# Minibinder mutations against a SnoaL-like domain-containing protein

The target is a SnoaL-like domain-containing protein from Gammaproteobacteria.

Target sequence: MFRNKIQTLSAISLGLALLSPVSALAHGNEKPAAPALFVGESTAAAQAVKAFHQALRAGDAKAVRAMLADDVLIVEGNGVERSADEYASHHMLADMKFMAAVQVEALEHQTKVLGKVAYSVSRSQLTGDYKGKPVDVISKETLVLVDTGAGWKIVHVHWSH

Starting binder sequence: SEEEINAEFERLLDRLIDAYEDVDEAEEELRRHHHHHHHHHHHHLHQALEELERAEQEFLDFLLRHPPTPEQLELVKYAPQGFYKKYLEALAQQ

This is the structural model for those sequences.
């Protein structure tokens, strides 16, 4: 059932920042706090990721292309696109078609800024039907971004499920 | 009518995207099963490539008869397998 080129992620967080530091219980702090699942959401890098996901979901081909560095490296399954133009001319419209057919629930989105580089890791539950087949998977996405001075651009994408 | 033309544009582009996806699936099947039952997977790939060629040709013929709107042209630019170059070449031969 695996389609290595169609499985894409649109993990737009609808403004829910779930930070769940659970206070320590009585008689000491023996229970660890639950891990935070939504981290770094207010950063400019995270906002760029959300804009990228929104453009994919909306079928906005021009916006998606503009958010990718020209030499972006995109990995999914056994496939690799080695430029934004290669992605745009091979999988972009198919990814948008898939994303339009599924519902997306953000499970986790963590963004970390390390100077002029950032990474974004997200997990999303995808459900629906695509081309007559049910979809019920957890999609994983890693993005690496670079601050160009005029905004964050995506230089690496890894999608899996 | 304009509505019928726009609906046909969407159908033909969708057919092209689906044909491209089927070629990719058929190629992945060959990679997964290269030491098993190769006959079935080569047949699928051959059929997928034939469909891709038909989808490309039908969309080209349509676009030559019904030039795309600016919005539609943006989608044609991103059509898979270098379709836009084929479209520009076909325009140049008119």
């Amino acid at each position: 059932m695996f389609r290595n080129k169609i499985q894409t992620l649109s993990a737009i967080s609808l403004g829910l920042a779930l930070l769940s530091p659970v206070s320590a219980l009585a008689h000491g702090n023996e229970k660890p706090a639950a891990p935070a699942l939504f981290v770094g959401e207010s950063t400019a890098a995270a906002q760029a990721v959300k804009a990228f996901h929104q453009a994919l979901r909306a079928g906005d081909a021009k916006a998606v292309r503009a958010m990718l560095a020209d030499d972006v490296l995109i990995v999914e399954g056994n496939g690799v696109e080695r430029s934004a133009d290669e992605y745009a001319s091979h999988h972009m419209l198919a990814d948008m078609k898939f994303m339009a057919a599924v519902q997306v629930e953000a499970l986790e989105h963590q963004t970390k800024v390390l100077g002029k580089v950032a990474y974004s890791v997200s997990r999303s539950q995808l459900t629906g039907d695509y081309k007559g087949k049910p979809v019920d998977v957890i999609s994983k996405e890693t993005l690496v971004l670079v601050d160009t001075g005029a905004g964050w651009k995506i230089v690496h994408v890894h999608w899996s499920h | 009518s304009e509505e019928e033309i726009n609906a046909e544009f969407e159908r033909l582009l969708d057919r092209l995207i689906d044909a491209y996806e089927d070629v990719d699936e058929a190629e992945e099947e060959l990679r997964r099963h290269h030491h098993h039952h190769h006959h079935h997977h080569h047949h699928h790939l051959h059929q997928a490539l034939e469909e891709l060629e038909r989808a490309e040709q039908e969309f080209l013929d349509f676009l030559l008869r019904h030039p795309p709107t600016p919005e539609q042209l943006e989608l044609v630019k991103y059509a898979p397998q270098g379709f836009y170059k084929k479209y520009l070449e076909a325009l140049a031969q008119q």

Every structure and binding outcome here is computed rather than measured.

## Mutant 1

Q: Binder Asp22, in helix 1, has no lasting target contact, while Tyr78, in helix 3, rests against target Ala61, Arg65, Ala88, Met92 and Leu93. Do Asp22Gln and Tyr78Leu weaken or strengthen the predicted association?

A: They weaken it greatly, leaving no reliable binding mode. Leucine may be too small to cover the ring's largely nonpolar patch, though Gln22 could contribute. The starting binder remains the working design.

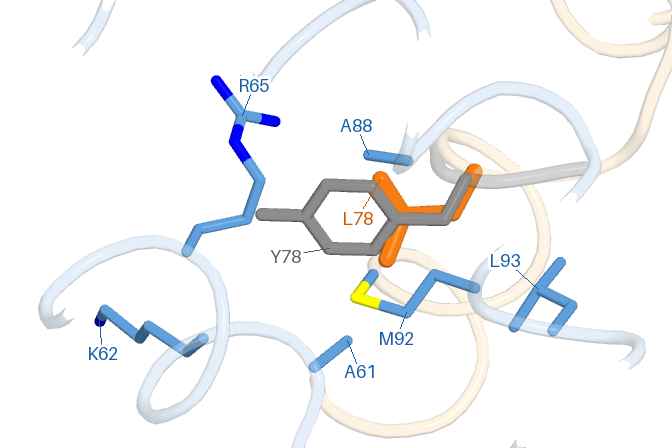
Tyr78Leu beside target Ala61, Arg65, Met92 and Leu93, with the old side chain gray, the new one orange and target residues blue. Throughout, dashed lines are the polar contacts of just the one model drawn; a bond that most other predictions lack is treated as absent in the text.

## Mutant 2

Q: Binder Asp24, in helix 1, grazes target His91, and Leu49, in helix 2, is off the interface. How do Asp24Glu and Leu49Gln affect the computed favourability of binding?

A: It goes up, and both mutations enter the working design. Glu24 lies against target His91 and hydrogen-bonds to it, while Gln49 stays clear. Glutamate's extra methylene probably supplies the reach that aspartate lacks.

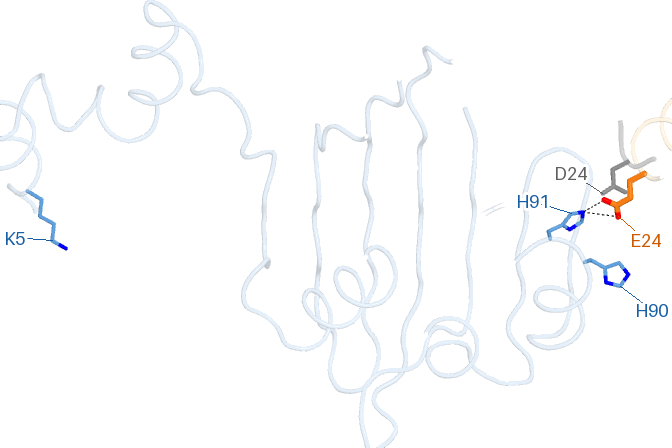
Asp24Glu with target His90 and His91.

## Mutant 3

Q: Binder Glu21, in helix 1, touches target Ala94 and forms a salt bridge with Lys131. Binder Tyr78 covers the patch around target Met92. Is the Glu21Lys, Tyr78Phe mutant predicted to bind better than the working design?

A: No, it is far poorer and is dropped. Lys21 touches target His91 and Ala94 but loses the salt bridge, and its positive charge may repel Lys131. Phe78 keeps the tyrosine's contacts and adds target Lys62, although the missing hydroxyl could still matter.

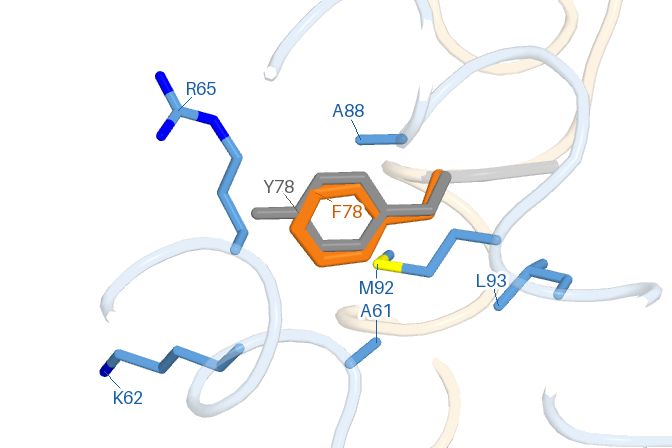
Tyr78Phe among target Ala61, Lys62, Arg65, Met92 and Leu93.

## Mutant 4

Q: Binder Glu21 pairs with target Lys131 and touches Ala94. Binder Leu75, in helix 3, only skims target Gly59, Ala61, Leu93 and Met96. Should Glu21Met and Leu75Tyr leave predicted binding intact, or change it?

A: They change it for the better and are carried forward. Met21 gives up the salt bridge and lies against target His91 and Ala94. Tyr75 meets target Phe2 and hydrogen-bonds to the Gly59 backbone, and binder Leu13 and Ile17 also gain contact with Phe2. The ring plausibly completes a hydrophobic cluster while adding a polar anchor.

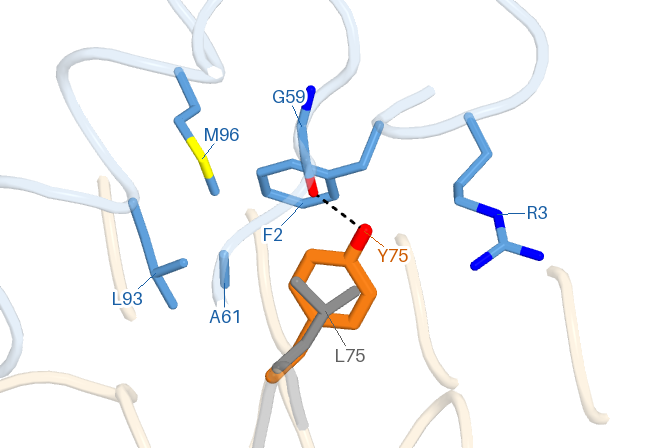
Leu75Tyr with target Phe2, Gly59, Ala61 and Leu93.

## Mutant 5

Q: Binder Ser1, at the N-terminus, and His46, in helix 2, have no regular target partners. True or false: Ser1Gly and His46Arg change predicted binding very little.

A: True, and the working design stands. Both new residues stay off the interface. A backbone hydrogen bond appears between binder Gln81 and target Ser89, without evident benefit.

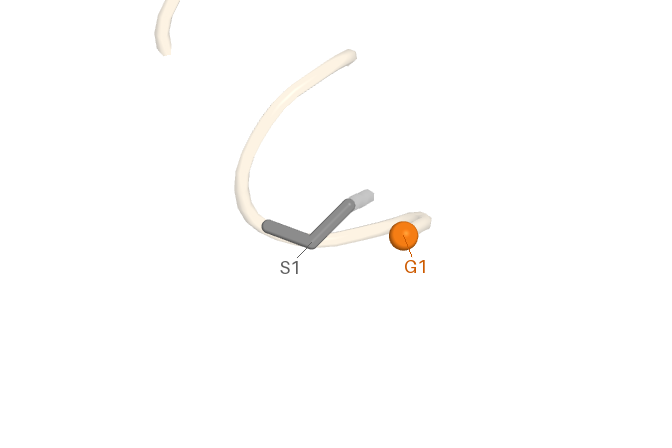
Ser1Gly, with no target residue near enough to show.

## Mutant 6

Q: Binder Asp14, in helix 1, touches target Lys97, and Glu71, in helix 3, forms a salt bridge with target Arg3. Binder Ala79, in a loop, brushes target Ser89 and Leu93. With Asp14Leu, Glu71Tyr and Ala79Asp, is modelled binding increased, decreased or unchanged?

A: Sharply decreased, with no dependable placement on the target, so none is kept. Two acids facing basic residues vanish, and a charge arrives near hydrophobic target Leu93. Any of these could be responsible.

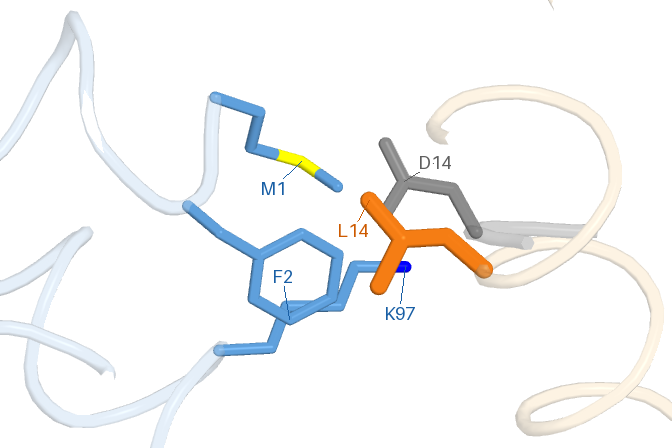
Asp14Leu laid onto the working design's pose, near target Met1, Phe2 and Lys97.

## Mutant 7

Q: Binder Gln81, in the loop after helix 3, grazes target Ser89, while His43 in helix 2 and Gln93 in helix 4 are off the interface. Do His43Arg, Gln81Gly and Gln93Ala weaken or strengthen the predicted association?

A: They strengthen it, and all three join the working design. Their own contacts are unchanged and do not explain the gain. Elsewhere, binder Asp14 forms a salt bridge with target Lys97, and binder Pro80 meets target His90. Glycine may let the loop settle, but its effect is not isolated.

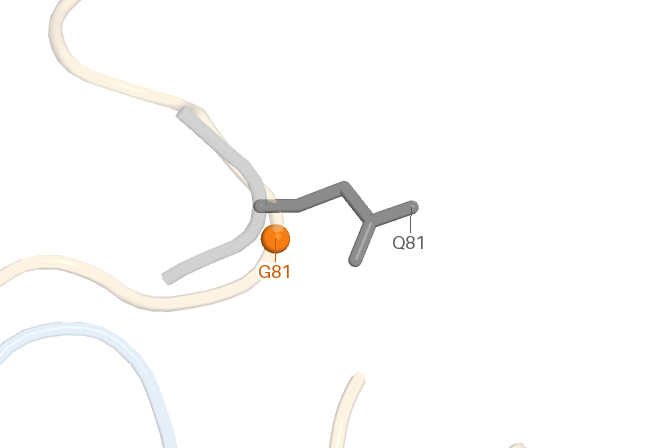
Gln81Gly, with no target residue close enough to draw.

## Mutant 8

Q: In binder helix 1, Tyr20 leans on target His90, and Glu28 hydrogen-bonds to target Asn78. Binder Tyr78 covers the target's Met92 patch. How do Tyr20Ile, Glu28Ala and Tyr78Glu affect the computed favourability of binding?

A: It falls steeply, no credible complex emerges, and the mutant is discarded. Two rings and a hydrogen bond go together. A carboxylate probably suits the nonpolar patch poorly, despite target Arg65 nearby.

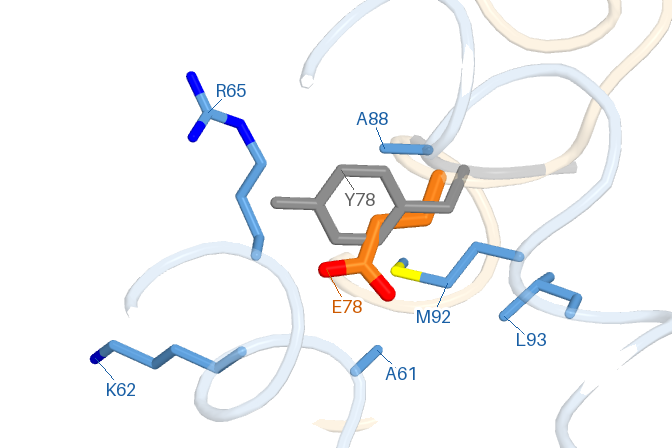
Tyr78Glu overlaid on the working design's pose, with target Ala61, Arg65, Met92 and Leu93.

## Mutant 9

Q: Binder Tyr75 touches target Phe2, Ala61 and Leu93 and hydrogen-bonds to the Gly59 backbone. Binder Gly81 skims target Ser89. Is the Tyr75Lys, Gly81Gln mutant predicted to be the better binder?

A: No, it is much poorer and is set aside. Lys75 only brushes target Leu93, the binder shifts, and binder Asp22 loses a salt bridge with target Lys131. Gln81 still skims target Ser89 and was present in earlier working designs, so the lost ring is the likelier cause.

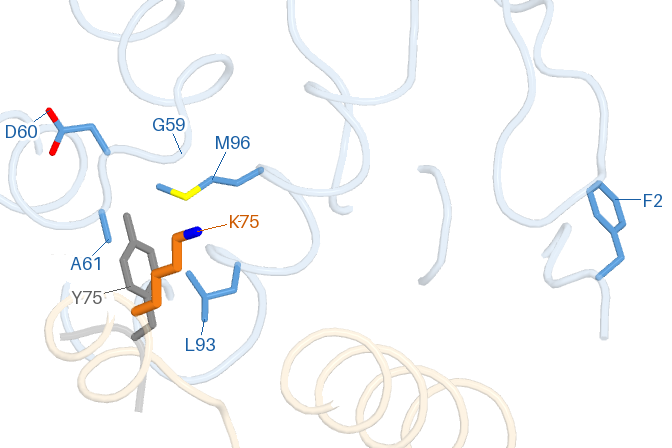
Tyr75Lys beside target Phe2, Gly59, Ala61 and Leu93.

## Mutant 10

Q: Binder Arg32, late in helix 1, and Gln47, in helix 2, lack lasting target contacts. Should Arg32Glu and Gln47Arg leave predicted binding intact, or change it?

A: They leave it intact and are not adopted. Glu32 just reaches target Asn78, while Arg47 stays clear. The salt bridge from binder Asp22 to target Lys131 disappears, suggesting that it is dispensable.

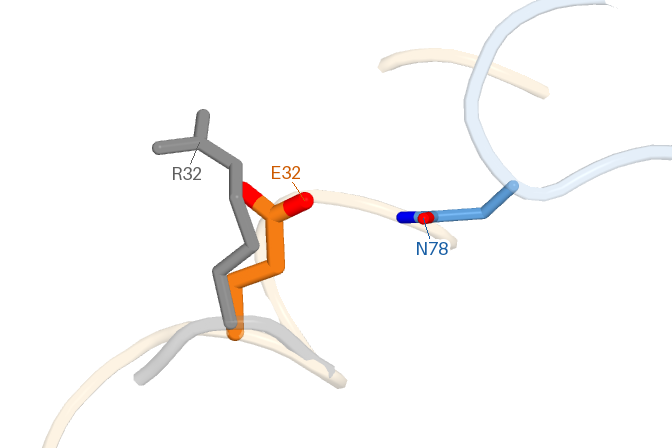
Arg32Glu near target Asn78.

## Mutant 11

Q: Binder Asp14 forms a salt bridge with target Lys97, binder Met21 lies against target His91 and Ala94, and binder Asp61, in helix 2, is off the interface. True or false: Asp14Ser, Met21Gly and Asp61Ala change predicted binding very little.

A: True, and the working design stays. Ser14 hydrogen-bonds to target Lys97, perhaps standing in for the acid. Gly21 and binder Ala61 have no regular partners, and binder Asp18 loses its salt bridge with target Lys131. Methionine thus seems optional at 21, which points toward Tyr75 as the source of mutant 4's gain.

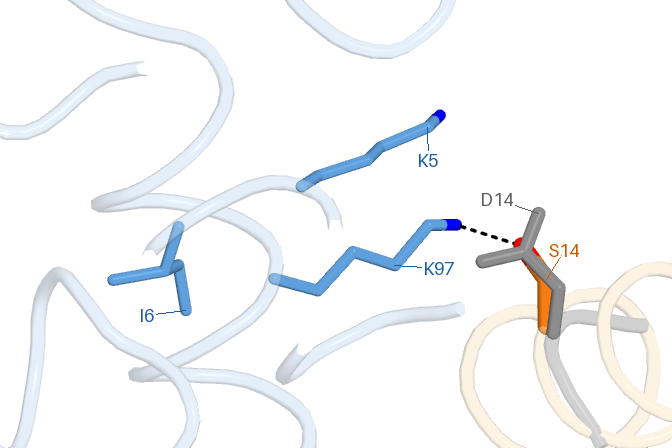
Asp14Ser with target Lys5, Ile6 and Lys97.

## Mutant 12

Q: In binder helix 1, Ile17 sits against target Leu93 and Ala94, and Glu24 hydrogen-bonds to target His91. With Ile17Leu and Glu24Ile, is modelled binding increased, decreased or unchanged?

A: Greatly decreased, so neither is kept. Leu17 retains target Leu93 but loses Ala94. Ile24 touches target His90 instead of His91, and its side chain cannot hydrogen-bond. Both losses may matter, and a new hydrogen bond from binder Tyr20 to target His90 does not compensate.

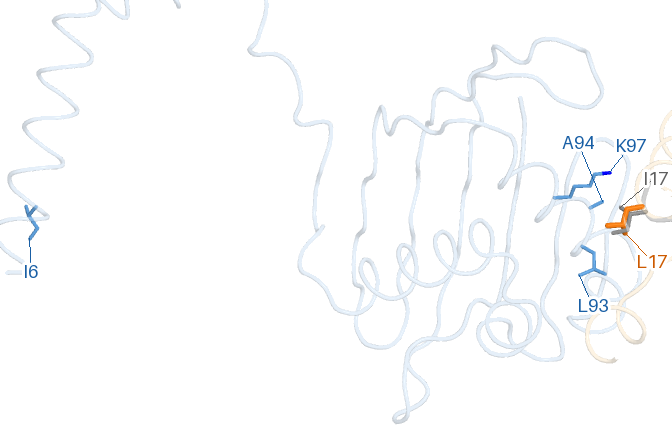
Ile17Leu beside target Leu93, Ala94 and Lys97.

## Mutant 13

Q: Binder His42 and Gln47, both in helix 2, sit outside the interface. Do His42Met and Gln47Arg weaken or strengthen the predicted association?

A: They do neither, and the working design holds. Met42 and Arg47 find no target partners, which probably explains why their chemistry matters little.

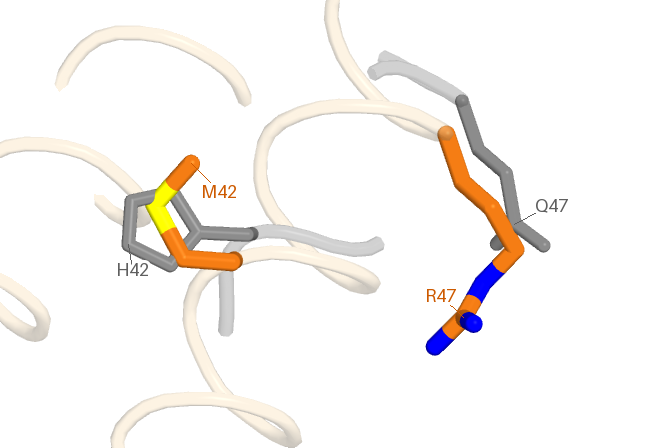
His42Met and Gln47Arg, with no target residue near enough to appear.

## Mutant 14

Q: Binder His36, in a loop, and Leu88, in helix 4, make no sustained target contact. How do His36Lys and Leu88Gln affect the computed favourability of binding?

A: It is essentially unaffected, and neither is adopted. Both replacements stay off the interface, where a charged or polar side chain is apparently tolerated.

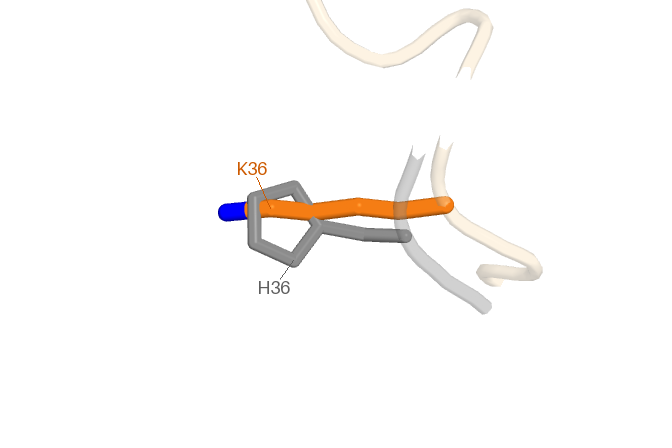
His36Lys, with no target residue within drawing distance.

## Mutant 15

Q: Binder Ile17 touches target Leu93 and Ala94, and binder Tyr78 spans the patch that includes target Met92 and Leu93. Is the Ile17Tyr, Tyr78Trp mutant predicted to bind better than the working design?

A: No, it is far poorer, has no trustworthy binding mode, and is dropped. Both side chains grow beside target Leu93, so either or both may overcrowd a close fit.

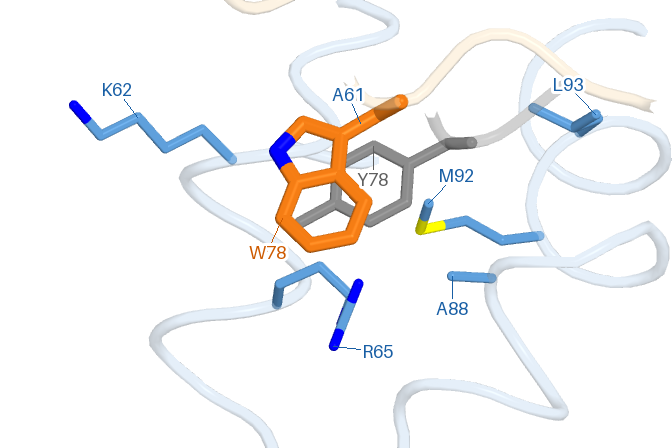
Tyr78Trp among target Ala61, Arg65, Ala88, Met92 and Leu93.

## Mutant 16

Q: Binder Glu24 hydrogen-bonds to target His91, and binder Glu28 to target Asn78. Should Glu24Ser and Glu28Gln leave predicted binding intact, or change it?

A: They change it for the worse and are not kept. Ser24 only grazes target His90, probably too short to bond with His91, and Gln28 lets go of Asn78. Elsewhere, contacts with target Lys131 and Ala61 loosen, while new bonds to His90, Arg3 and Ser89 fail to make up the loss.

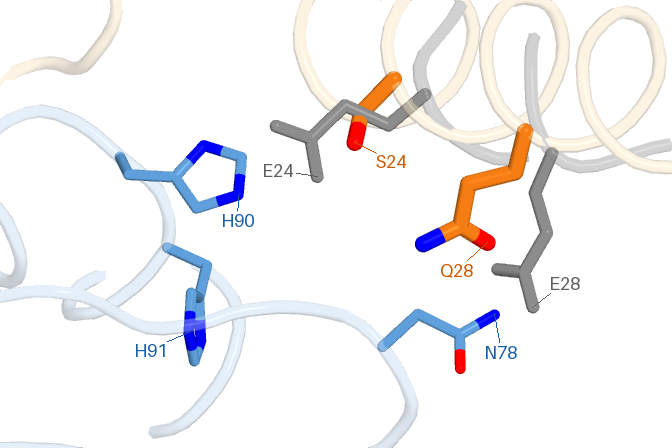
Glu24Ser and Glu28Gln with target Asn78, His90 and His91.

## Mutant 17

Q: In binder helix 1, Glu10 rests against target Met1 and Phe2, and Asp18 forms salt bridges with target Lys97 and Lys131. True or false: Glu10Met and Asp18Tyr change predicted binding very little.

A: False; it deteriorates severely, and the mutant is discarded. Met10 only brushes target Lys97, and Tyr18 touches target Lys131 but cannot form either salt bridge. The binder shifts, and its Tyr75 loses the hydrogen bond to target Gly59. Removing two acids from a helix facing lysines is a plausible cause.

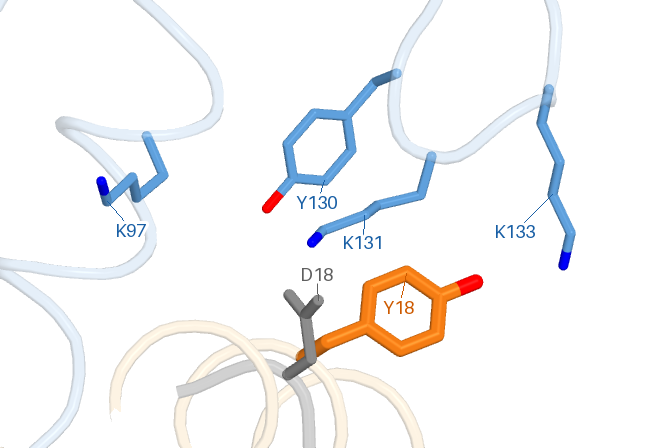
Asp18Tyr beside target Lys97, Tyr130 and Lys131.

## The final design

The best design is mutant 7, carrying Glu21Met, Asp24Glu, His43Arg, Leu49Gln, Leu75Tyr, Gln81Gly and Gln93Ala. It is predicted to bind far better than the starting binder, through a confidently modelled interface.

Final binder sequence: SEEEINAEFERLLDRLIDAYMDVEEAEEELRRHHHHHHHHHHRHLHQAQEELERAEQEFLDFLLRHPPTPEQLEYVKYAPGGFYKKYLEALAAQ

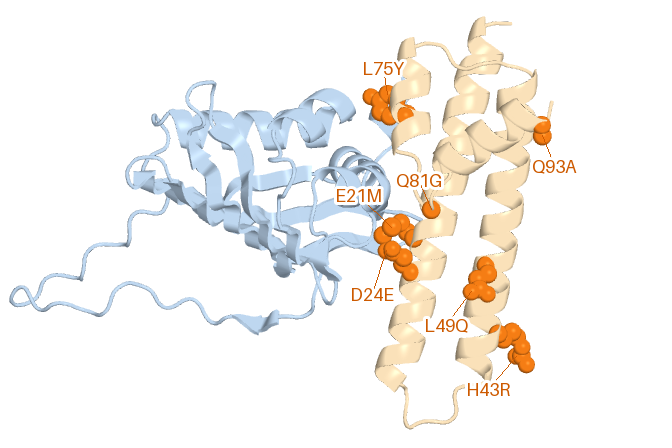
The final complex, with the target pale blue, the binder pale orange and side chains that differ from the start as orange spheres.

## What this target wants from a binder

The predictions favor an interface carried by binder helices 1 and 3, though paired and triple mutations make each position's share an inference. Helix 3 does best with two tyrosines: Tyr75 reaching target Phe2 and the Gly59 backbone, and Tyr78 covering target Ala61, Arg65, Ala88, Met92 and Leu93.

On helix 1, the favored nonpolar contacts are Leu13 against target Phe2, Ile17 against target Leu93 and Ala94, and Tyr20, joined by the binder's loop residue Pro80, against target His90. Acids supply most of the rest: Glu10 by the target's N-terminus, Asp18 between target Lys97 and Lys131, and glutamates at 24 and 28, long enough to hydrogen-bond to target His91 and Asn78. Binder position 14 appears to accept aspartate or serine, position 21 methionine or glycine, and the tested sites in helices 2 and 4 are permissive.

The predictions argue against replacing either helix 3 tyrosine, reshaping or enlarging Ile17, putting lysine at 21, shortening Glu24 or making it nonpolar, and swapping the acids near the target's basic residues for bulky, uncharged side chains.